# Substitutions in an antibody Fv against a Microbacterium A/B barrel protein

The target was a stress-response A/B barrel domain-containing protein from Microbacterium.

Target sequence (residues cited without a prefix): MIRHIVMFQLASSDPAEKDAQVARAKTELEALVGVVPGLRSMEVTRNGAYEGANMDFMLVADFDDLAALEAYQVHPEHEKVAAYIGTIRSGRAAIDFEV

Starting Fv (heavy chain H: and light chain L:, each numbered sequentially): VH: QITLKESGPTLVKPTQTLTLTCTVSGFSLTSYRVNWIRQPPGKALEWLGVILPAGYAAYNAAFMSRLTITKDNSKNQVVLTMNNMDPVDTATYYCARIDLGLQGKKFDYWGQGTLVTVSS VL: DIQMTQSPSSLSASVGDRVTITCKASQDIDIYLAWYQQKPGKAPKLLIYDASTRFTGVPDRFSGSGYGTDFTFTISSLQPEDIATYFCQQAIIYSATFGQGTKLEIK

The predicted pose of the binder on its target:
């Protein structure tokens, strides 16, 4: 099983806008479970401390294997969500590892 | 030191299957994503598909019924197969890699291209 | 699909001129735009990525700017070796799309 962790920084400086953006990203990302083959779980979490110093939100997703993670990267429903996130983020960091 | 080179037939007949091989050097297919892109004479570039490091392939929807991209990591080869060729498929075919950067899907190195003519 | 529209389709300029080419995306692509140079009979070469970052070895006279849907590529002082077709590419998703290209000629 592969665990995929991505942290995002948002371009907005308005806390209310950030919260709305994360809520939409959470809804759309978590809806991919059951749609993207081999995506076992997806959890989106808003940063709860050190605003301005920390990243703004993260996802933690589990996949059957690397092939499932790669299918996800190019899956049309994921690409729609990735395009939205691409318009709101200013930074991204990721790690992938076996669990 | 980074190179990509396309090889295969330069002339095919309508309805035949095209097979092109991209041979890479100076980087690993287990780390980089390799794409096939074509350019009809005097026209814009068209993205055909990508193969990812673990071997998953994705295709342009307009071509996906006719395309297969595979690779052999140990031979440093990426193979494009395109069925049912038509004269409108006459183009220069390129392989290109995406840079390792995670934020953008830009093509940092390209092969020289190979012109494939589809004609009776 | 994300459509990329370039303007102009061709232009003619003198050595030393400032040249400007624009690219418009059909939807917001943030900064994820690349510019390429393609000389006749040659493969494209990456010039600019992330709207404004020059690729390694690209001369300072090439620059880019823009955000969202509207992007500009500039050659500050045209050189004879800059005769080529220039085109943009949205780089926000794997299914890349390219502008139609701008043919640049020297008068």
């Amino acid at each position: 099983m592969i665990r995929h962790i991505v942290m995002f920084q948002l371009a907005s400086s308005d806390p209310a806008e950030k919260d709305a953006q994360v809520a939409r990203a959470k809804t759309e990302l978590e809806a991919l479970v059951g749609v993207v083959p081999g995506l076992r779980s997806m959890e989106v979490t808003r940063n709860g401390a050190y605003e301005g110093a920390n990243m703004d939100f993260m996802l933690v997703a589990d996949f059957d294997d690397l092939a499932a993670l790669e299918a996800y990267q190019v899956h049309p429903e994921h690409e729609k969500v990735a395009a939205y996130i691409g318009t709101i983020r200013s930074g991204r960091a990721a790690i992938d590892f076996e669990v | 030191q980074i190179t990509l080179k396309e090889s295969g037939p330069t002339l095919v007949k309508p309805t035949q299957t095209l097979t092109l091989t991209c041979t890479v050097s100076g980087f690993s297919l287990t780390s980089y994503r390799v794409n096939w892109i074509r350019q009809p004479p005097g026209k814009a570039l068209e993205w055909l598909g990508v193969i990812l490091p673990a071997g998953y392939a994705a295709y342009n929807a307009a071509f996906m019924s006719r395309l297969t991209i595979t690779k052999d990591n140990s031979k440093n080869q990426v193979v494009l197969t395109m069925n049912n060729m038509d004269p409108v498929d006459t183009a220069t075919y390129y392989c290109a890699r995406i840079d390792l950067g995670l934020q953008g899907k830009k093509f940092d190195y390209w092969g020289q291209g190979t012109l494939v003519t589809v004609s009776s | 699909d994300i459509q990329m529209t370039q303007s102009p389709s061709s232009l003619s300029a003198s050595v030393g001129d400032r040249v400007t080419i624009t690219c418009k995306a059909s939807q917001d692509i943030d900064i994820y735009l690349a510019w390429y140079q393609q000389k006749p009979g040659k493969a494209p070469k990456l010039l600019i990525y992330d709207a404004s970052t020059r690729f390694t070895g690209v001369p300072d006279r090439f620059s880019g700017s823009g955000y969202g849907t509207d992007f500009t590529f500039t050659i500050s002082s045209l050189q004879p070796e800059d005769i080529a077709t220039y085109f943009c590419q949205q780089a926000i998703i794997y299914s890349a799309t390219f502008g139609q290209g701008t043919k640049l000629e020297i008068k």

All structures and effects on binding described here were computed, and none was measured in a laboratory.

## CDR-L1 and CDR-H2

Step 1 introduced L:I31F, which, per the model, probably did not alter affinity for the target. Neither isoleucine nor phenylalanine kept a lasting contact from this CDR-L1 position, so the larger ring apparently had nothing to rest against. The starting design remained the parent, the best design so far and the basis for the next step.

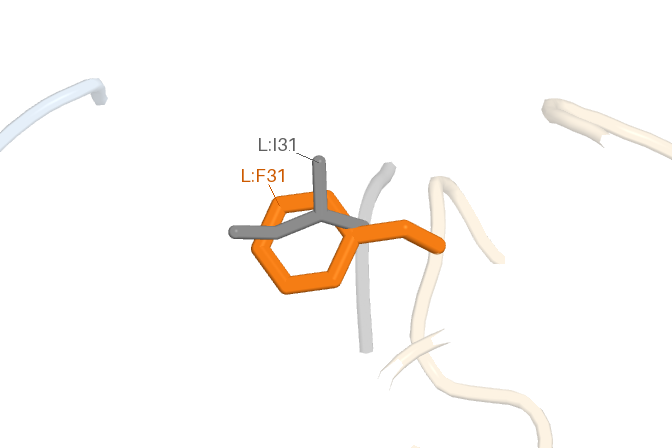
L:I31F is shown with the old side chain in gray and the new in orange, with no target residue (blue in the close-ups) near enough to be drawn. In every panel, a dashed line is a polar contact in that particular model; only those that persist from model to model count as bonds in the text.

When H:A58I was introduced in step 2, the predicted complex was far weaker. The alanine in CDR-H2 had lain against V74 on a target helix, and the variant could not be placed reliably on the target. A space suited to a methyl group may have been too shallow for a branched side chain. The substitution was dropped.

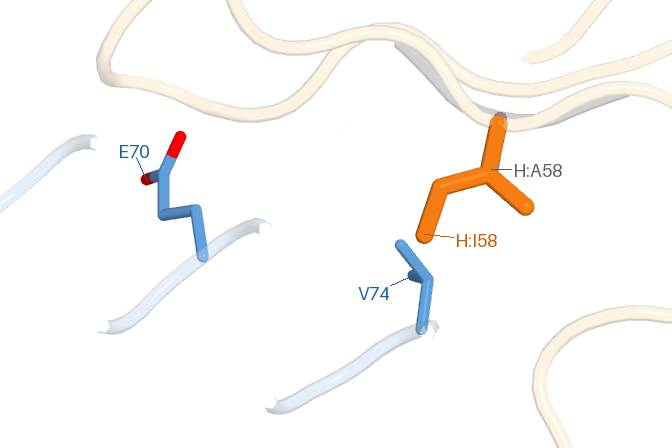
H:A58I is shown with target residues E70 and V74.

Versus the parent, H:Y56L in step 3 was predicted to bind worse. The tyrosine had covered E70, A71 and V74, with a backbone hydrogen bond to E70. Leucine preserved all of this except the V74 contact, and elsewhere the backbone hydrogen bond between L:Y94 and E79 disappeared. The broad aromatic ring probably spanned the helix surface better than leucine could, and tyrosine was retained.

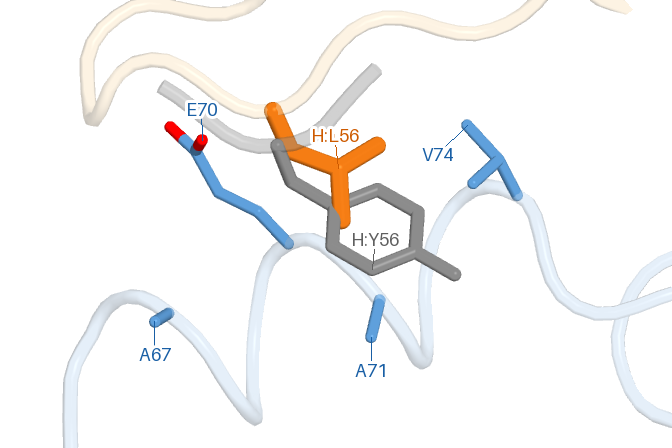
H:Y56L is shown with target residues A67, E70, A71 and V74.

Step 4 assessed H:A58V with L:Y32F, and modelled binding was far weaker than the parent's. H:A58 had touched V74 and L:Y32 had touched G86, but no dependable arrangement emerged for the variant. Crowding at H:58 would agree with step 2, although the loss of the tyrosine hydroxyl could also have contributed. Neither change was kept.

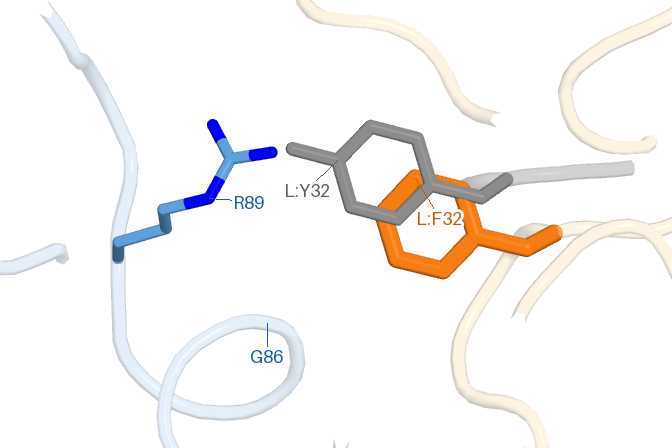
L:Y32F is shown with target residues G86 and R89.

Step 5 combined H:L52K and H:A54H, which, per the model, probably lowered affinity greatly. The leucine had rested against E70, Q73 and V74, while the alanine had met L66 and E70 and hydrogen-bonded to E70 through its backbone. The variant's position on the target was uncertain. Burying a charge or adding a polar ring may have disturbed this close fit, despite the nearby acidic E70, and the pair was discarded.

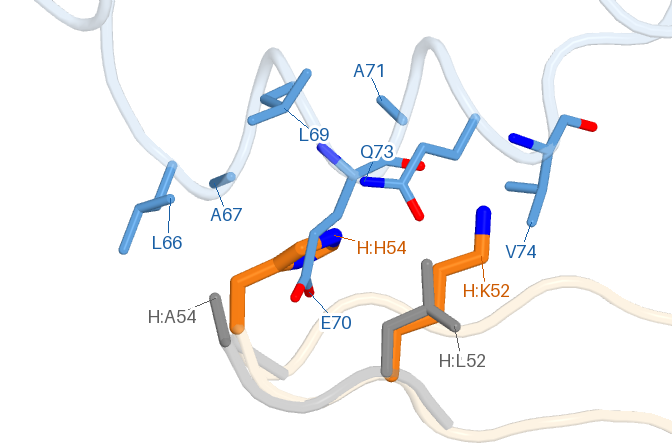
H:L52K and H:A54H are shown with target residues L66, A67, L69, E70, A71, Q73 and V74.

## CDR-L3, CDR-H1 and CDR-H2

When L:S95P was introduced in step 6, the predicted complex was tighter. The serine in CDR-L3 had only grazed E79, and proline made no persistent contact, so local contacts did not explain the gain. A hydrogen bond appeared elsewhere, between H:Q103 and R89 in a target loop. Proline restricts the backbone and may have steadied CDR-L3 in a useful shape. This variant became the parent.

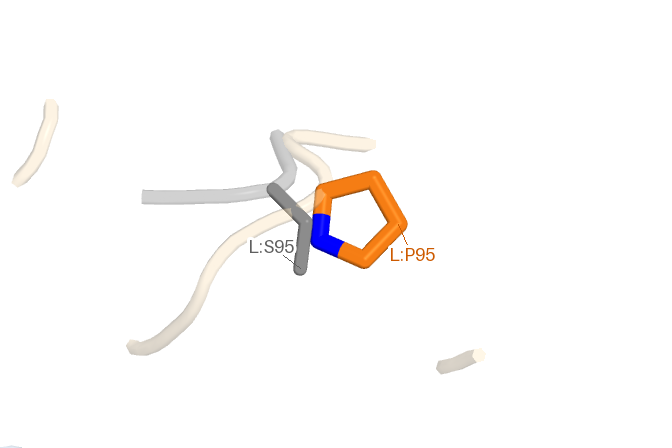
L:S95P is shown, with no target residue near enough to be drawn.

Versus the new parent, H:R33G in step 7 was predicted to bind far worse. The arginine in CDR-H1 had formed a hydrogen bond to Q73, and with glycine the model found no well-defined binding mode. Removing the side chain both eliminated that bond and freed the backbone, and this step alone could not separate the two effects. Arginine stayed.

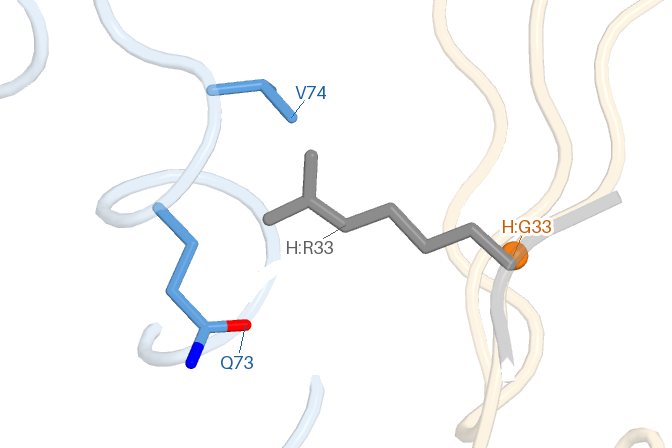
H:R33G is shown with target residues Q73 and V74.

Step 8 assessed H:L52H, whose computed binding was far weaker than the parent's. Leucine had fitted against E70 and V74, whereas the histidine variant could not be positioned with any certainty. Together with the lysine in step 5, this suggested that the site preferred a nonpolar side chain to a polar or charged one. Leucine was retained.

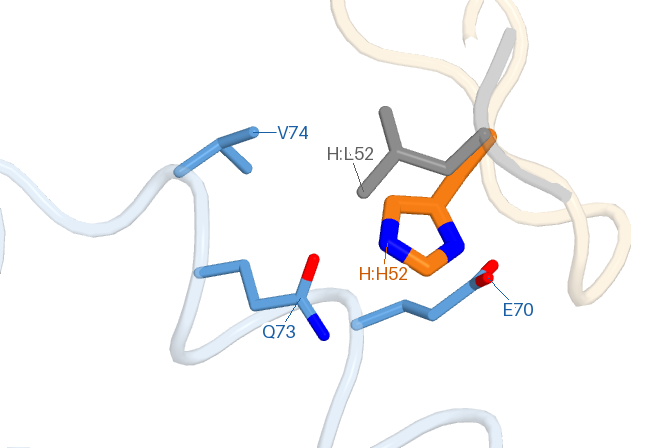
H:L52H is shown with target residues E70, Q73 and V74.

Step 9 paired H:G55P with L:I92M and, per the model, probably lowered affinity sharply. The glycine backbone had hydrogen-bonded to E70 and the isoleucine had contacted A83, but the variant gave no trustworthy complex. Proline lacks an amide hydrogen and cannot adopt many conformations open to glycine, making it a plausible cause, though an effect of the methionine could not be excluded. Both were dropped.

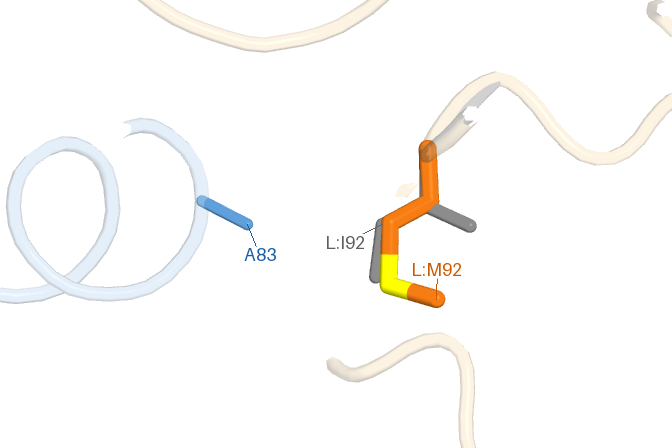
L:I92M is shown with target residue A83.

When H:R33P was introduced in step 10, the modelled complex was far weaker. The hydrogen bond to Q73 was lost, and proline formed no stable contact in its place. Like glycine, proline has unusual backbone preferences, so distortion of CDR-H1 was again a possible explanation. The parent was unchanged.

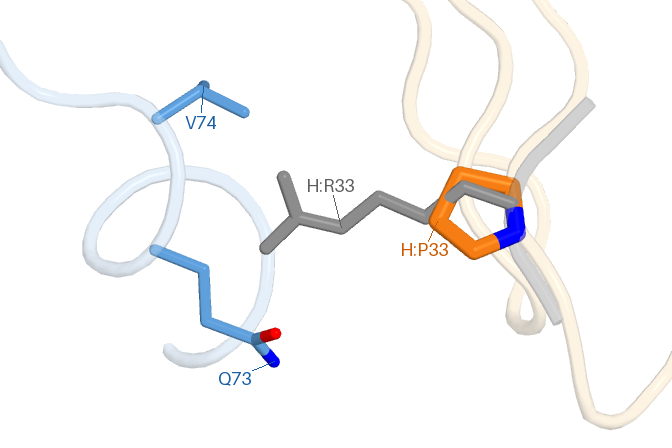
H:R33P is shown with target residues Q73 and V74.

Versus the parent, H:R33T in step 11 was predicted to bind about equally well. Threonine also gave up the bond to Q73 without a replacement, and the bond between H:Q103 and R89 vanished too. Neither bond therefore appeared essential. The glycine and proline results more likely reflected changes in local structure, which threonine may have preserved. With no predicted gain, threonine was not adopted.

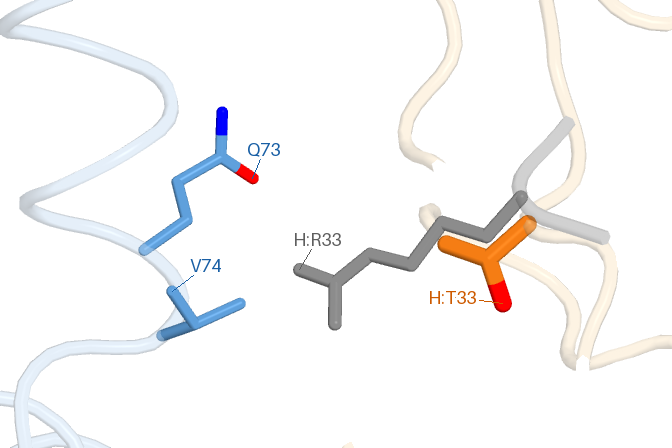
H:R33T is shown with target residues Q73 and V74.

## CDR-H3 and the surrounding loops

Step 12 assessed H:L102F with L:I31F, and predicted binding was stronger than the parent's. In CDR-H3, leucine had reached only R92 on a target strand, whereas phenylalanine also met H78 and A82. L:F31 settled against T87, where isoleucine had made no regular contact. Both rings plausibly buried more surface. L:I31F alone had been neutral in step 1, but in a different parent, so the gain could not be assigned firmly to either change. Both were carried forward.

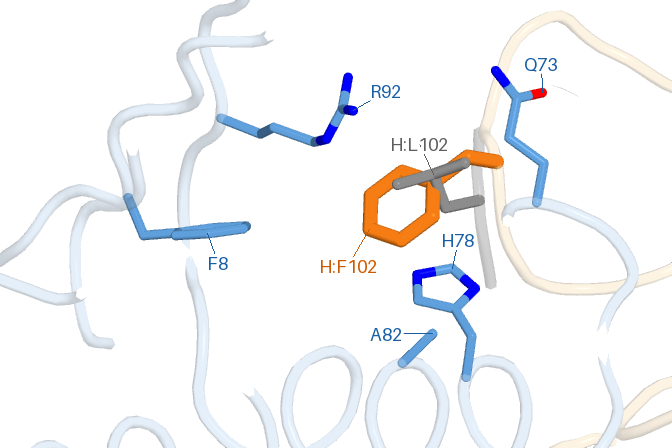
H:L102F is shown with target residues F8, Q73, H78, A82 and R92.

Step 13 combined H:R33S and H:K105V, which, per the model, probably lowered affinity by a large margin. The arginine's hydrogen bond to Q73 and the lysine's salt bridge with E79 were both lost, and neither replacement engaged the target consistently. Because threonine had been tolerated at H:33, the salt bridge seemed the more important loss, although serine was never tested alone. The pair was rejected.

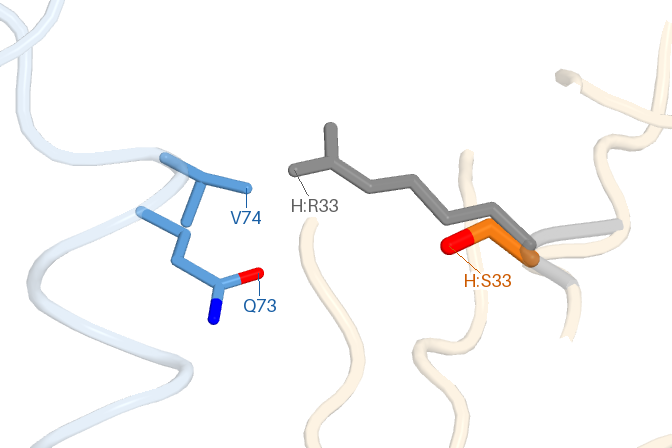
H:R33S is shown with target residues Q73 and V74.

When H:A54Y and the reversion H:F102L were introduced in step 14, the predicted complex was about as tight as before. Tyrosine reproduced the alanine's contacts with L66 and E70, including the backbone hydrogen bond. The restored leucine lost H78 and A82 and only brushed R92. Either both changes mattered little, or the tyrosine offset the loss of the phenylalanine. The parent kept H:A54 and H:F102.

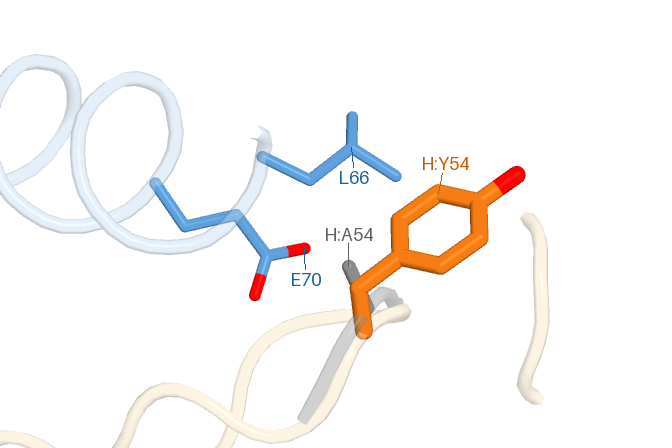
H:A54Y is shown with target residues L66 and E70.

## The target helices facing CDR-H2 and CDR-L1

Versus the parent, H:Y56N in step 15 was predicted to bind far worse. Asparagine lay against A67 and E70 and hydrogen-bonded to the A67 backbone, but it lost the tyrosine's contacts with A71 and V74 and its backbone bond to E70. As with leucine in step 3, a smaller side chain no longer reached V74, and here a new polar bond apparently could not make up for the ring. Tyrosine stayed.

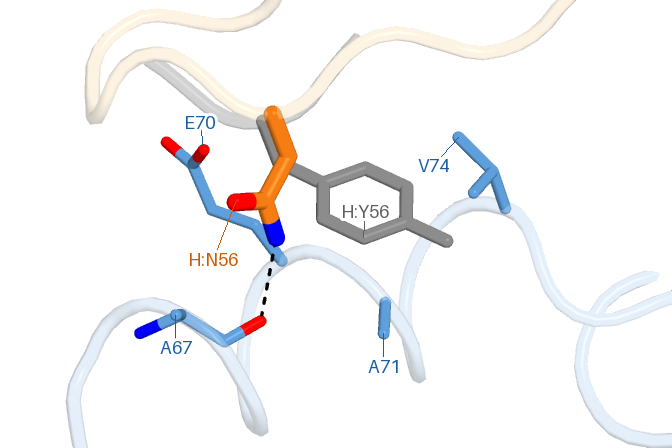
H:Y56N is shown with target residues A67, E70, A71 and V74.

Step 16 assessed L:D30Y, whose modelled binding was stronger than the parent's. Aspartate in CDR-L1 had touched only T87, while tyrosine extended across A83, Y84 and T87. These helical residues are uncharged and offer nonpolar surface, which probably suited an aromatic ring better than a short carboxylate that is costly to remove from water. The substitution was kept.

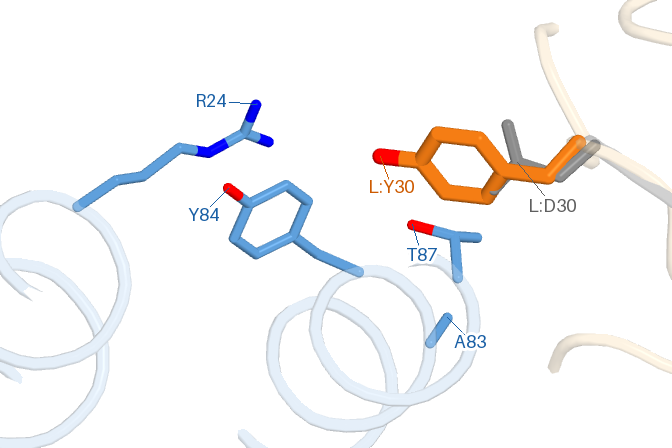
L:D30Y is shown with target residues R24, A83, Y84 and T87.

## The interface as a whole

The best design came from step 16 and carried H:L102F, L:D30Y, L:I31F and L:S95P. It was predicted to bind far better than the starting Fv, with a well-defined modelled interface.

Final Fv: VH: QITLKESGPTLVKPTQTLTLTCTVSGFSLTSYRVNWIRQPPGKALEWLGVILPAGYAAYNAAFMSRLTITKDNSKNQVVLTMNNMDPVDTATYYCARIDLGFQGKKFDYWGQGTLVTVSS VL: DIQMTQSPSSLSASVGDRVTITCKASQDIYFYLAWYQQKPGKAPKLLIYDASTRFTGVPDRFSGSGYGTDFTFTISSLQPEDIATYFCQQAIIYPATFGQGTKLEIK

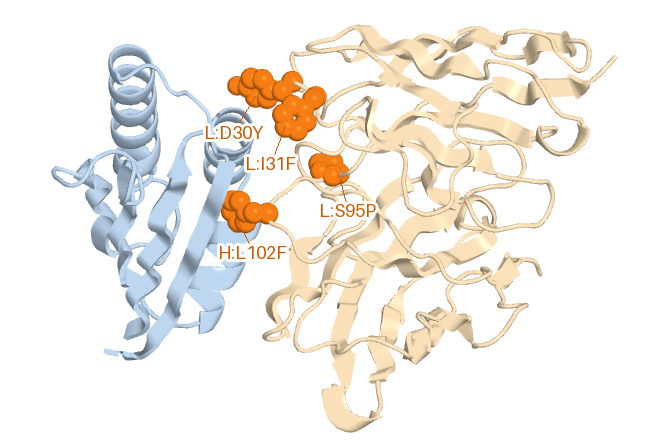
The whole final complex is shown with the target in pale blue, the binder in pale orange and the side chains that differ from the start as orange spheres.

On the target helix bearing E70 and V74, the predictions favored a closely fitted CDR-H2, with a nonpolar leucine at H:52, an aromatic ring at H:56 and a small residue at H:58. The backbones of H:A54, H:G55 and H:Y56 hydrogen-bonded to E70, and L:Y94 added contact with V74.

From E79 to T87, they favored a positive charge at H:105 opposite E79, together with broad nonpolar coverage. L:I93 met E79, L:I92 and L:Y32 met A83, and L:Y32 also hydrogen-bonded to the A83 backbone. Aromatic residues at L:30 and L:31 together covered A83, Y84 and T87, and proline was preferred at L:95 without lasting contact of its own. H:F102, which touched only R92 in the final model, and H:Q103, bonded to R89, were less clearly needed.

The predictions disfavored polar residues at H:52, smaller side chains at H:56, branched bulk at H:58, and glycine or proline at H:33. On the evidence of paired substitutions only, they also argued against proline at H:55 and against removing the charge at H:105.